Researcher: How does an antibody grip a site where nonpolar side chains on strands lie among charged groups and exposed backbone? The target is a pyridoxamine 5'-phosphate oxidase N-terminal domain-containing protein from Actinomycetota, and the binder is an antibody Fv.

Target sequence: MLTVTDEFMAFWQERHLCTLTTVRPTGTPHVVPVGATLDLAAGVARVITSGGSAKVRHIRSAGTTPAALCQVDGRRWSTVEGVARILDDPESVADAVRRYTERYKPPRPNPERVVIEIAITRVLGTVR

Starting binder: VH: QVQLVQSGAEVKKPGSSVKVSCKASGGNFDRLVLSWVRQAPGQGLEYLGWILVYVGYTKYNEKFKGRVTITADKSTSTAYMELSSLRSEDTAVYYCARPIQLNTFLPDNRSYWGQGTMVTVSS VL: DVVMTQSPLSLPVTLGQPASISCRSSQSLVDENGETLLYWFQQRPGQSPRRLIYKASNRDSGVPDRFSGSGSGTDFTLKISRVEAEDVGVYYCMQSIQDEYTFGQGTKLEIK

Folding the sequences together gives this model.
Amino acid sequence: MLTVTDEFMAFWQERHLCTLTTVRPTGTPHVVPVGATLDLAAGVARVITSGGSAKVRHIRSAGTTPAALCQVDGRRWSTVEGVARILDDPESVADAVRRYTERYKPPRPNPERVVIEIAITRVLGTVR
Amino acid sequence: QVQLVQSGAEVKKPGSSVKVSCKASGGNFDRLVLSWVRQAPGQGLEYLGWILVYVGYTKYNEKFKGRVTITADKSTSTAYMELSSLRSEDTAVYYCARPIQLNTFLPDNRSYWGQGTMVTVSS
Amino acid sequence: DVVMTQSPLSLPVTLGQPASISCRSSQSLVDENGETLLYWFQQRPGQSPRRLIYKASNRDSGVPDRFSGSGSGTDFTLKISRVEAEDVGVYYCMQSIQDEYTFGQGTKLEIK
């Protein structure tokens, strides 16, 4: 029995950029556009990004921290909330790049690439 | 289906600590959000906190913050709740549970409860 | 803190008759999706709690049809249409609108 709808999964397979919200060390929000992929079987979302980026520094300084991904298309919107950590092993990065490529296009090469993995805890939106 | 089996009853002195274990079987331990709930004799249910096992992230009831620590060991599929600075008021049955499926993304909505662990705090 | 208040705290009932348990929250339990994060648990004597109702009105699998939940916002009701001997126990409502879940005080259902 699925806990999300087929419409939800289809929406997250369409090409949409998301906003990623993370928490700065000061407790204030940090919001940037990202590409993201969902993995229903593992219950996670993945964002690939550069290891030197501000959002990665915020997550690393906390170890794990609350995060949210939101995508909007007119009246359709969906947010996944959860807890983020950083994965930087080559296998995790390669898997995230493969999933990114299936949803979007191959990303530019980036030797500093890491994965923001979000263990999903809630789903919100008109599409859920 | 997930089964939750807890460690046995304990008798403790005031000021000491107790660590109750909760072993999960029959499911994917990594995907659990496990909660701890207690019940003093003749009293209602009181929530202590939960752990998102996958990453080890915890949330605690503010009344117990500073005295309660919830942890998980993925290699043994076992969660722990440690309560320090015990008082006689901490005498209760302690349950590990997944009262709700917090992660609505995952398909298993069932509620799971351990058998309970009696902790008695007396001089 | 979300305070959950149950009424009555003690509920003696004749077998075969209906029973009704009220639960009131100090704030709305409706989330951003319009779902009501209210749950009902049954604890039979000597047993661990068992969930009966999730999200105010949905019966868990294996819960008899005589149990029903209703309500919205801050006021909720658990009804048992025809009480049976096996229904003896304490009933708790619980909210999950905040990370710190809270329970009502419990309603002890007894057979007269």
């Amino acid at each position: 029995m699925l806990t999300v709808t087929d419409e939800f999964m289809a929406f997250w397979q369409e090409r949409h950029l998301c906003t990623l919200t993370t928490v700065r060390p000061t407790g204030t929000p940090h919001v940037v556009p990202v590409g993201a992929t969902l993995d229903l079987a593992a219950g996670v979302a993945r964002v690939i990004t550069s290891g030197g980026s501000a959002k990665v520094r915020h997550i690393r300084s906390a170890g794990t921290t609350p995060a949210a991904l939101c995508q909007v298309d007119g009246r359709r919107w969906s947010t996944v909330e959860g807890v983020a950590r950083i994965l930087d092993d080559p296998e995790s990065v390669a898997d995230a790049v493969r999933r990114y490529t299936e949803r979007y296009k191959p990303p530019r090469p980036n030797p500093e690439r890491v994965v923001i993995e979000i263990a999903i805890t809630r789903v919100l939106g008109t599409v859920r | 289906q997930v089964q939750l089996v807890q460690s046995g009853a304990e008798v403790k002195k005031p000021g000491s600590s107790v660590k109750v274990s909760c072993k999960a079987s029959g499911g994917n331990f990594d995907r659990l959000v496990l909660s701890w709930v207690r019940q003093a004799p003749g009293q209602g249910l009181e929530y202590l906190g939960w752990i998102l096992v996958y990453v080890g992230y915890t949330k605690y009831n503010e009344k117990f913050k500073g005295r309660v620590t919830i942890t998980a060991d993925k290699s043994t599929s076992t969660a722990y709740m440690e309560l320090s600075s015990l008082r006689s008021e901490d005498t209760a049955v302690y349950y590990c549970a997944r009262p709700i499926q917090l992660n609505t993304f995952l398909p298993d909505n069932r509620s799971y409860w351990g058998q309970g662990t009696m902790v008695t705090v007396s001089s | 803190d979300v305070v959950m208040t149950q009424s009555p705290l003690s509920l003696p009932v004749t077998l075969g008759q209906p029973a009704s348990i009220s639960c009131r929250s100090s704030q709305s339990l409706v989330d951003e999706n319009g779902e009501t994060l209210l749950y009902w648990f049954q604890q039979r004597p000597g047993q661990s709690p068992r969930r009966l109702i999730y999200k105010a009105s949905n019966r868990d699998s294996g819960v008899p049809d005589r149990f029903s939940g209703s309500g919205s916002g801050t006021d909720f009701t658990l009804k048992i249409s025809r009480v049976e001997a096996e229904d003896v126990g304490v009933y708790y409502c619980m909210q999950s609108i905040q990370d710190e879940y809270t329970f009502g005080q419990g309603t002890k259902l007894e057979i007269k």

Modeller: It has to cover the nonpolar surface while giving any polar groups it buries new partners. Every structure, gain, loss and tie here is a computational estimate, not a measurement. H: and L: mark the binder's heavy and light chains, and unprefixed residues are the target's. Numbering runs sequentially along each chain.

Researcher: In CDR-H2, H:L52 rests against V83 and T121. Estimate whether H:L52W improves, impairs or maintains binding.

Modeller: It is predicted to impair binding severely. The variant has no reliable docked position, so its contacts are unknown, but the indole may be too bulky for the space leucine fills.

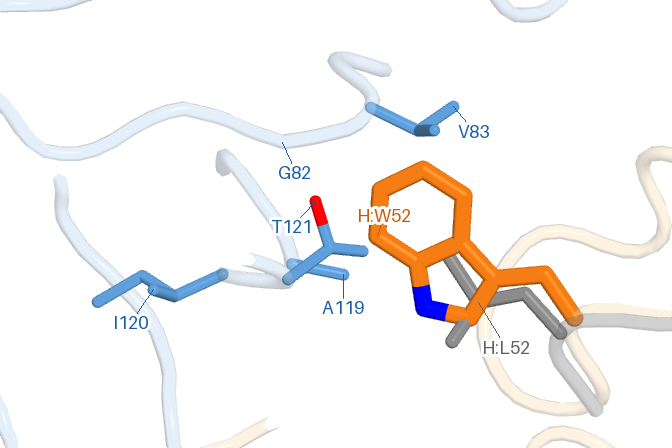
H:L52W laid onto the earlier design's pose, with the old side chain gray, the new one orange, and target residues including V83, A119 and T121 blue. In every panel, a dashed line is a polar contact in that particular model; the discussion ignores those that don't recur across predictions.

Researcher: H:R31, in CDR-H1, lies against A42. Does H:R31L represent an improvement?

Modeller: No, a large predicted regression, with no dependable pose. Leucine removes both the charge and the side chain's hydrogen-bond donors, and either might matter beside this target loop.

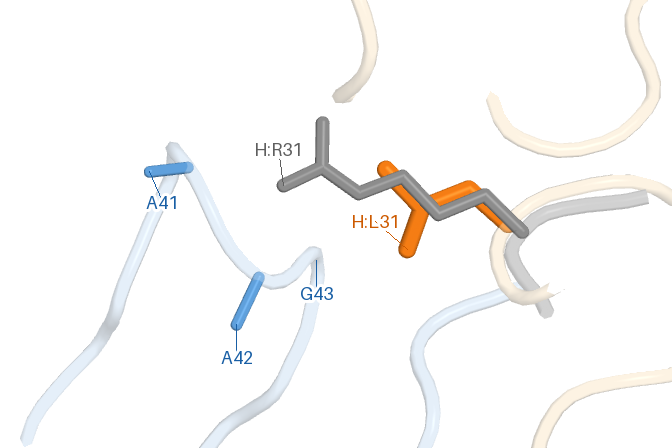
H:R31L beside target residues A41, A42 and G43.

Researcher: Back at the leucine touching V83 and T121, could you say whether H:L52I is favourable?

Modeller: It is computed to be unfavourable, and its placement is uncertain. Isoleucine is the same size as leucine but branches nearer the backbone. Together with tryptophan, this suggests that shape matters here as well as hydrophobicity.

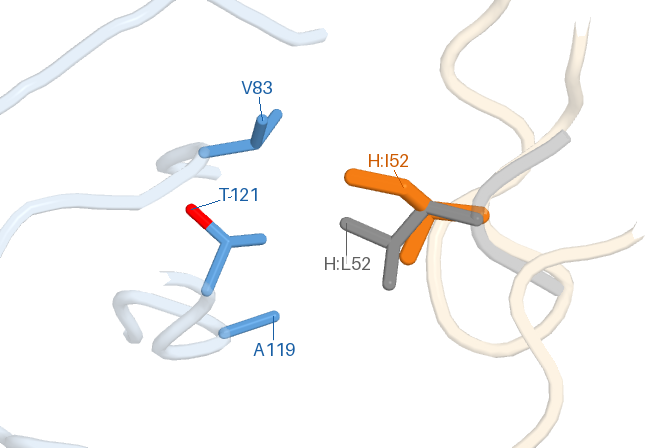
H:L52I with target residues V83, A119 and T121.

Researcher: True or false: with H:R31Y replacing the arginine against A42, the binder no longer binds as well as the starting design.

Modeller: True, it is expected to bind less well. No trustworthy pose emerges, so contacts cannot explain the loss.

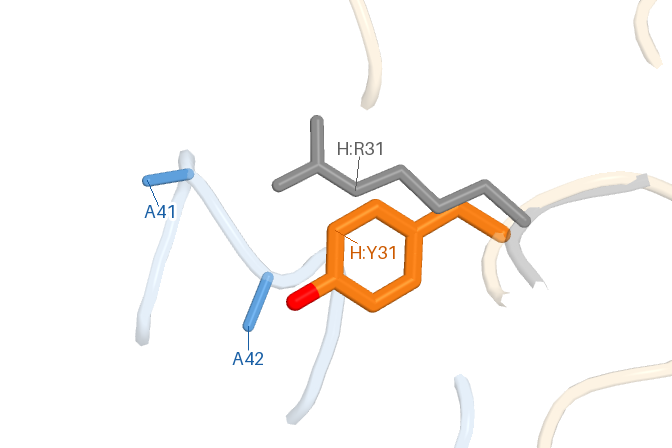
H:R31Y next to target residues A41 and A42.

Researcher: H:R31E puts an acid at that same A42 contact. Is it an improvement over the start?

Modeller: No, it is modelled as a big step backward, with the binding geometry unresolved. Glutamate reverses the charge and, like leucine, offers no side-chain donor, which may suit the loop's backbone carbonyls poorly. The starting design remains the current lead.

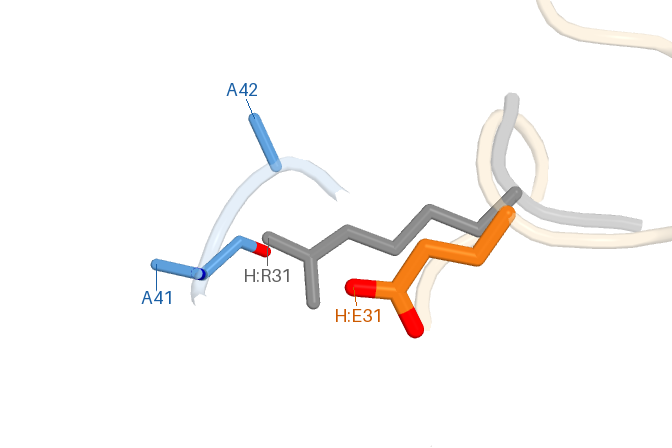
H:R31E near target residues A41 and A42.

Researcher: In CDR-H3, the backbone of H:T104 hydrogen-bonds to T3. What is your estimate for H:T104P?

Modeller: It is predicted to improve binding, and becomes the current lead. Proline gives up the T3 bond and settles against V123. Elsewhere, H:Y57 gains contact with T64, while H:N103 loses T121. The ring plausibly supplies a nonpolar partner for valine and stiffens the binder's loop, lowering the cost of ordering it.

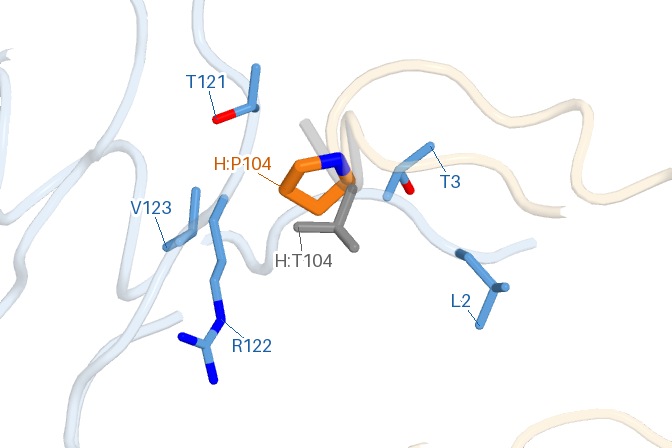
H:T104P among target residues T3, T121, R122 and V123.

Researcher: H:Y57, in CDR-H2, now covers T64, P66 and V83. Does H:Y57R improve on the current lead?

Modeller: No, the prediction is a steep regression, without a credible docked arrangement. A flexible, charged side chain is probably a poor substitute for a flat ring on this largely nonpolar patch.

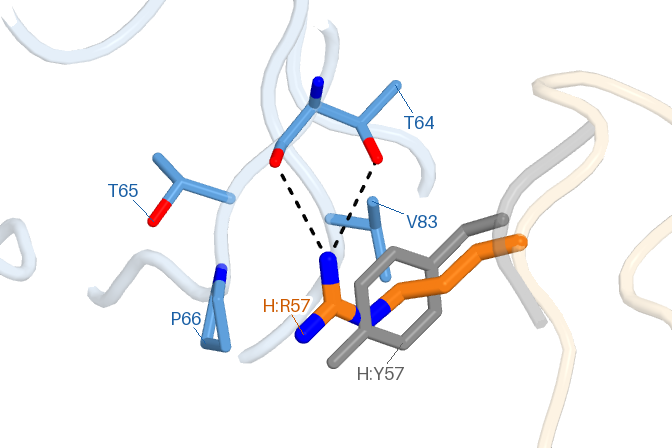
H:Y57R with target residues T64, P66 and V83.

Researcher: Nearby, H:Y54 touches V44 and E117 and hydrogen-bonds to the latter. Would H:Y54W be a favourable change?

Modeller: No, it is computed to be strongly unfavourable, and the new contacts cannot be assigned. Tryptophan can donate a hydrogen bond, but its larger ring system holds the donor in a different place, possibly out of reach of E117.

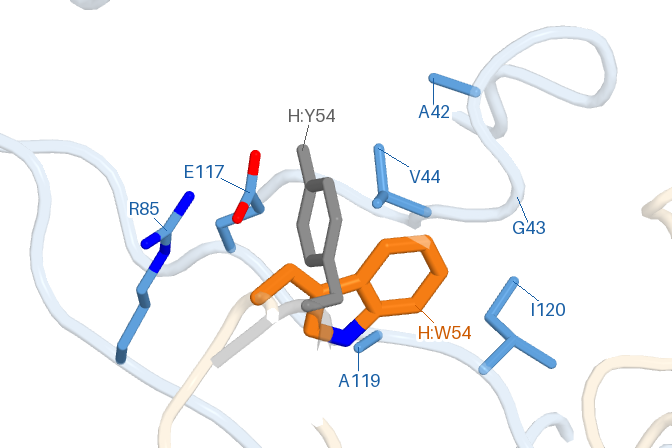
H:Y54W amid target residues V44, R85, E117 and A119.

Researcher: H:Y54F keeps the ring that meets V44 but drops the hydroxyl available to E117. True or false: it binds less well than the current lead.

Modeller: True, far less well by prediction. Its pose is uncertain too, but since only the hydroxyl is removed, the hydrogen bond to E117 is a likely reason that tyrosine suits this position.

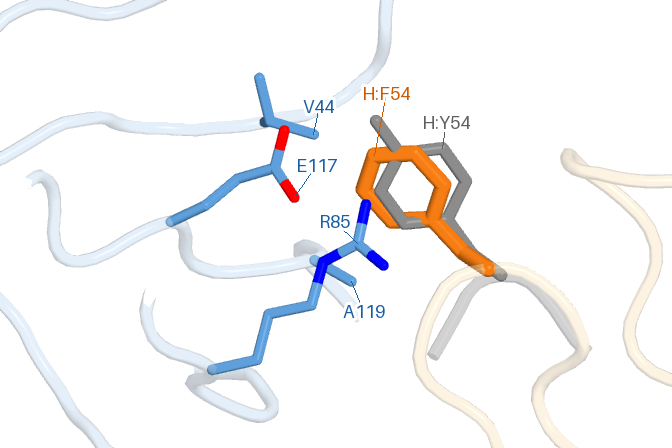
H:Y54F with target residues V44, R85, E117 and A119.

Researcher: H:Y57S replaces the tyrosine over T64, P66 and V83 with serine. Is that an improvement over the current lead?

Modeller: No, binding is expected to fall sharply, and no convincing complex emerges. Serine retains a hydroxyl but is presumably too short to cover the patch, which points to the ring as the useful part.

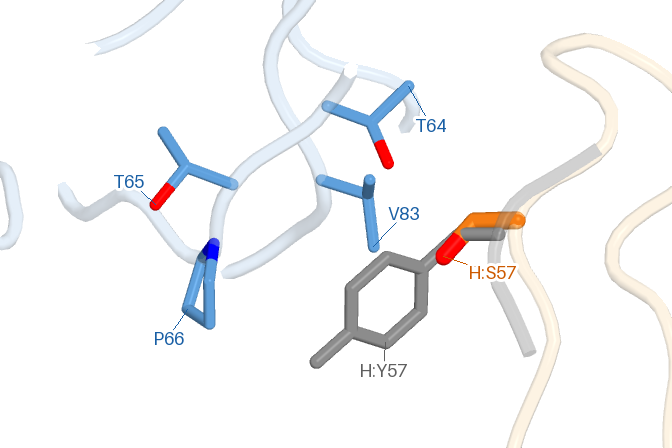
H:Y57S beside target residues T64, P66 and V83.

Researcher: In the current lead, H:R31 touches A42 and also hydrogen-bonds to its backbone. Estimate the effect of H:R31Y now that H:P104 is present.

Modeller: It is predicted to maintain binding, and the current lead keeps arginine. Tyrosine only grazes A41 and A42, while H:Y54 gains contact with R85, perhaps offsetting the lost bond. The same change is unfavourable in the starting design, so the proline may make the interface more tolerant.

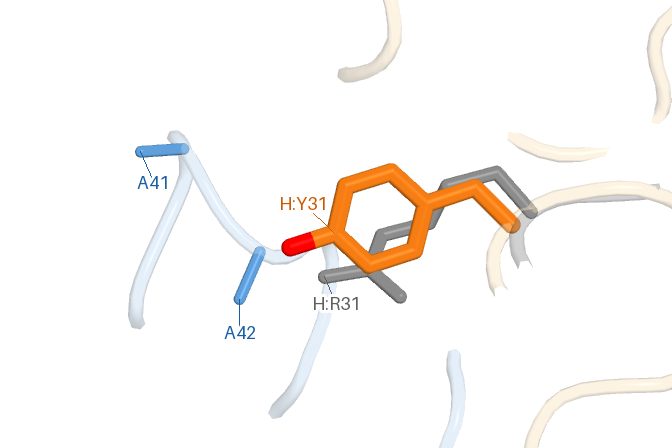
H:R31Y alongside target residues A41 and A42.

Researcher: Does H:R31H, replacing that same arginine bonded to A42, represent an improvement?

Modeller: Yes, a predicted improvement, and it joins H:T104P in the current lead. Histidine keeps both the A42 contact and the backbone hydrogen bond. H:Y54 also picks up R85, and H:F105 reaches L38. A compact donor may fit this loop more economically than flexible arginine, whereas leucine and glutamate lack a donor and tyrosine holds its own at the far end of a rigid ring.

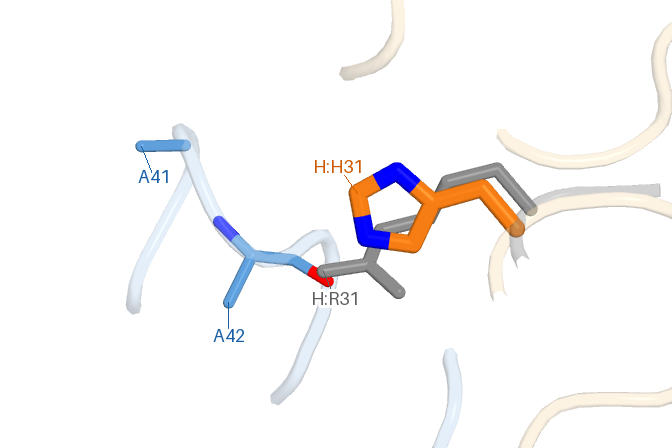
H:R31H next to target residues A41 and A42.

Researcher: H:Y57 still lies across T64, P66 and V83. Could you say whether H:Y57L is favourable?

Modeller: It is modelled as highly unfavourable, with no reliable placement on the target. Hydrophobicity alone seems insufficient. Leucine, serine and arginine all lack the broad aromatic face that probably suits P66 and its neighbours.

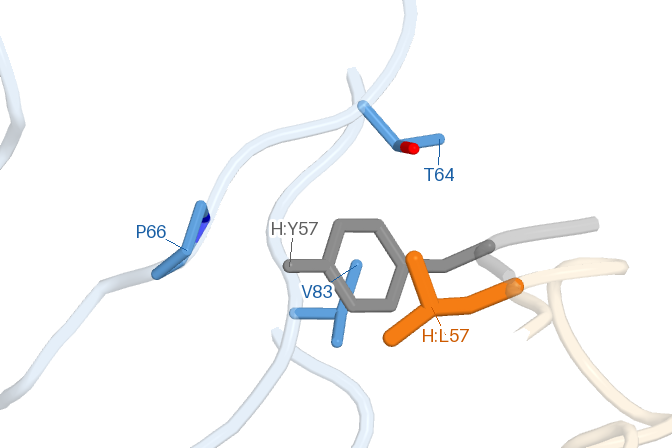
H:Y57L near target residues T64, P66 and V83.

Researcher: In CDR-H3, H:F105 sits among V4, F8, L38, L40, G43, I120 and V123. True or false: with H:F105L, binding falls below that of the current lead.

Modeller: False, it is predicted to bind better, and the change is carried forward. Leucine keeps F8, L40, G43 and I120 but lets go of the others, and neighbouring H:L106 now meets G43. The smaller side chain may sit more comfortably in this hydrophobic cluster and let the loop settle, even though it touches less of the target.

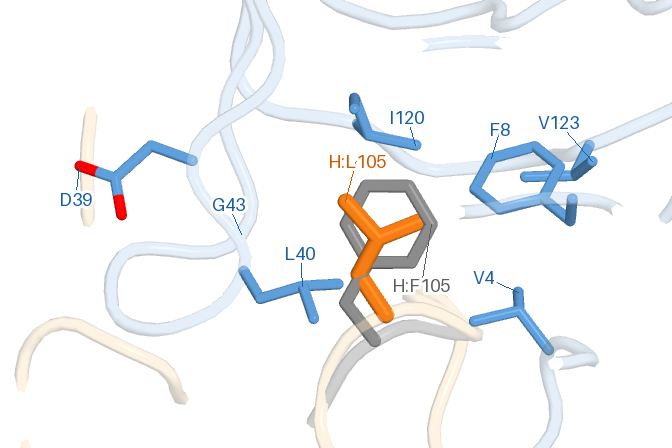
H:F105L among target residues V4, F8, L40, G43, I120 and V123.

Researcher: H:L106V shortens that neighbour resting on G43. Is this variant an improvement over the current lead?

Modeller: No, it is a computed step backward, so leucine stays. Valine makes no lasting contact with the target, probably because it cannot reach G43. H:L52 regains T121 and L:D31 forms a salt bridge with R122, but these apparently do not compensate.

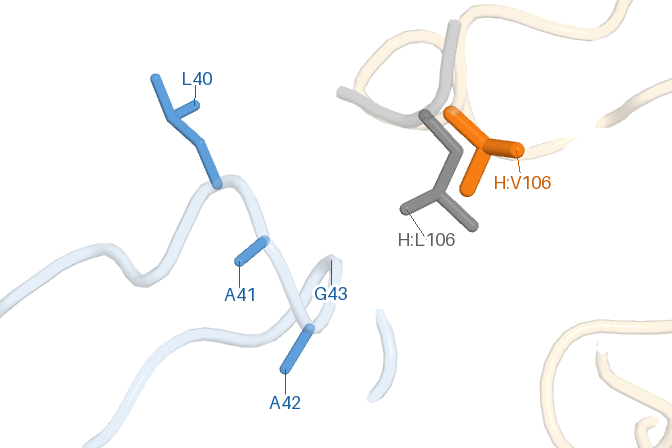
H:L106V with target residues L40, A41, A42 and G43.

Researcher: Which design comes out best overall?

Modeller: The one carrying H:T104P, H:R31H and H:F105L. It is predicted to bind far better than the start, and its interface is modelled with confidence.

Final binder: VH: QVQLVQSGAEVKKPGSSVKVSCKASGGNFDHLVLSWVRQAPGQGLEYLGWILVYVGYTKYNEKFKGRVTITADKSTSTAYMELSSLRSEDTAVYYCARPIQLNPLLPDNRSYWGQGTMVTVSS VL: DVVMTQSPLSLPVTLGQPASISCRSSQSLVDENGETLLYWFQQRPGQSPRRLIYKASNRDSGVPDRFSGSGSGTDFTLKISRVEAEDVGVYYCMQSIQDEYTFGQGTKLEIK

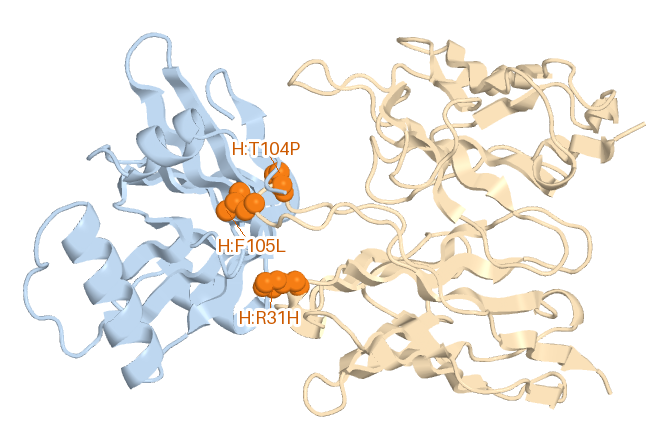
The whole final complex, with the target pale blue, the binder pale orange, and the side chains changed by H:R31H, H:T104P and H:F105L as orange spheres.

Researcher: What does this target want from a binder?

Modeller: The predictions favour a CDR-H3 with closely fitted nonpolar side chains: H:P104 against R122 and V123, H:L105 in the cluster around F8, L40 and I120, and H:L106 long enough to reach G43. In CDR-H2, they favour leucine's shape at H:L52 against V83, a tyrosine hydroxyl at H:Y54 for E117, and an aromatic face at H:Y57 over P66 and V83. In CDR-H1, they prefer a compact donor, H:H31, beside A42, although its hydrogen bond is absent from the final model and only the packing remains.

Other modelled contacts complete the interface, though no variant tests them. H:V55 and H:L102 add packing, H:N103 bonds to the backbone of G43 and I120, L:N33 bonds to that of V123 and G125, and L:E32 pairs with R122.

The predictions argue against extra bulk or early branching at H:L52, leucine or an acid at H:H31, removing or moving the donor of H:Y54, losing the ring of H:Y57, and shortening H:L106.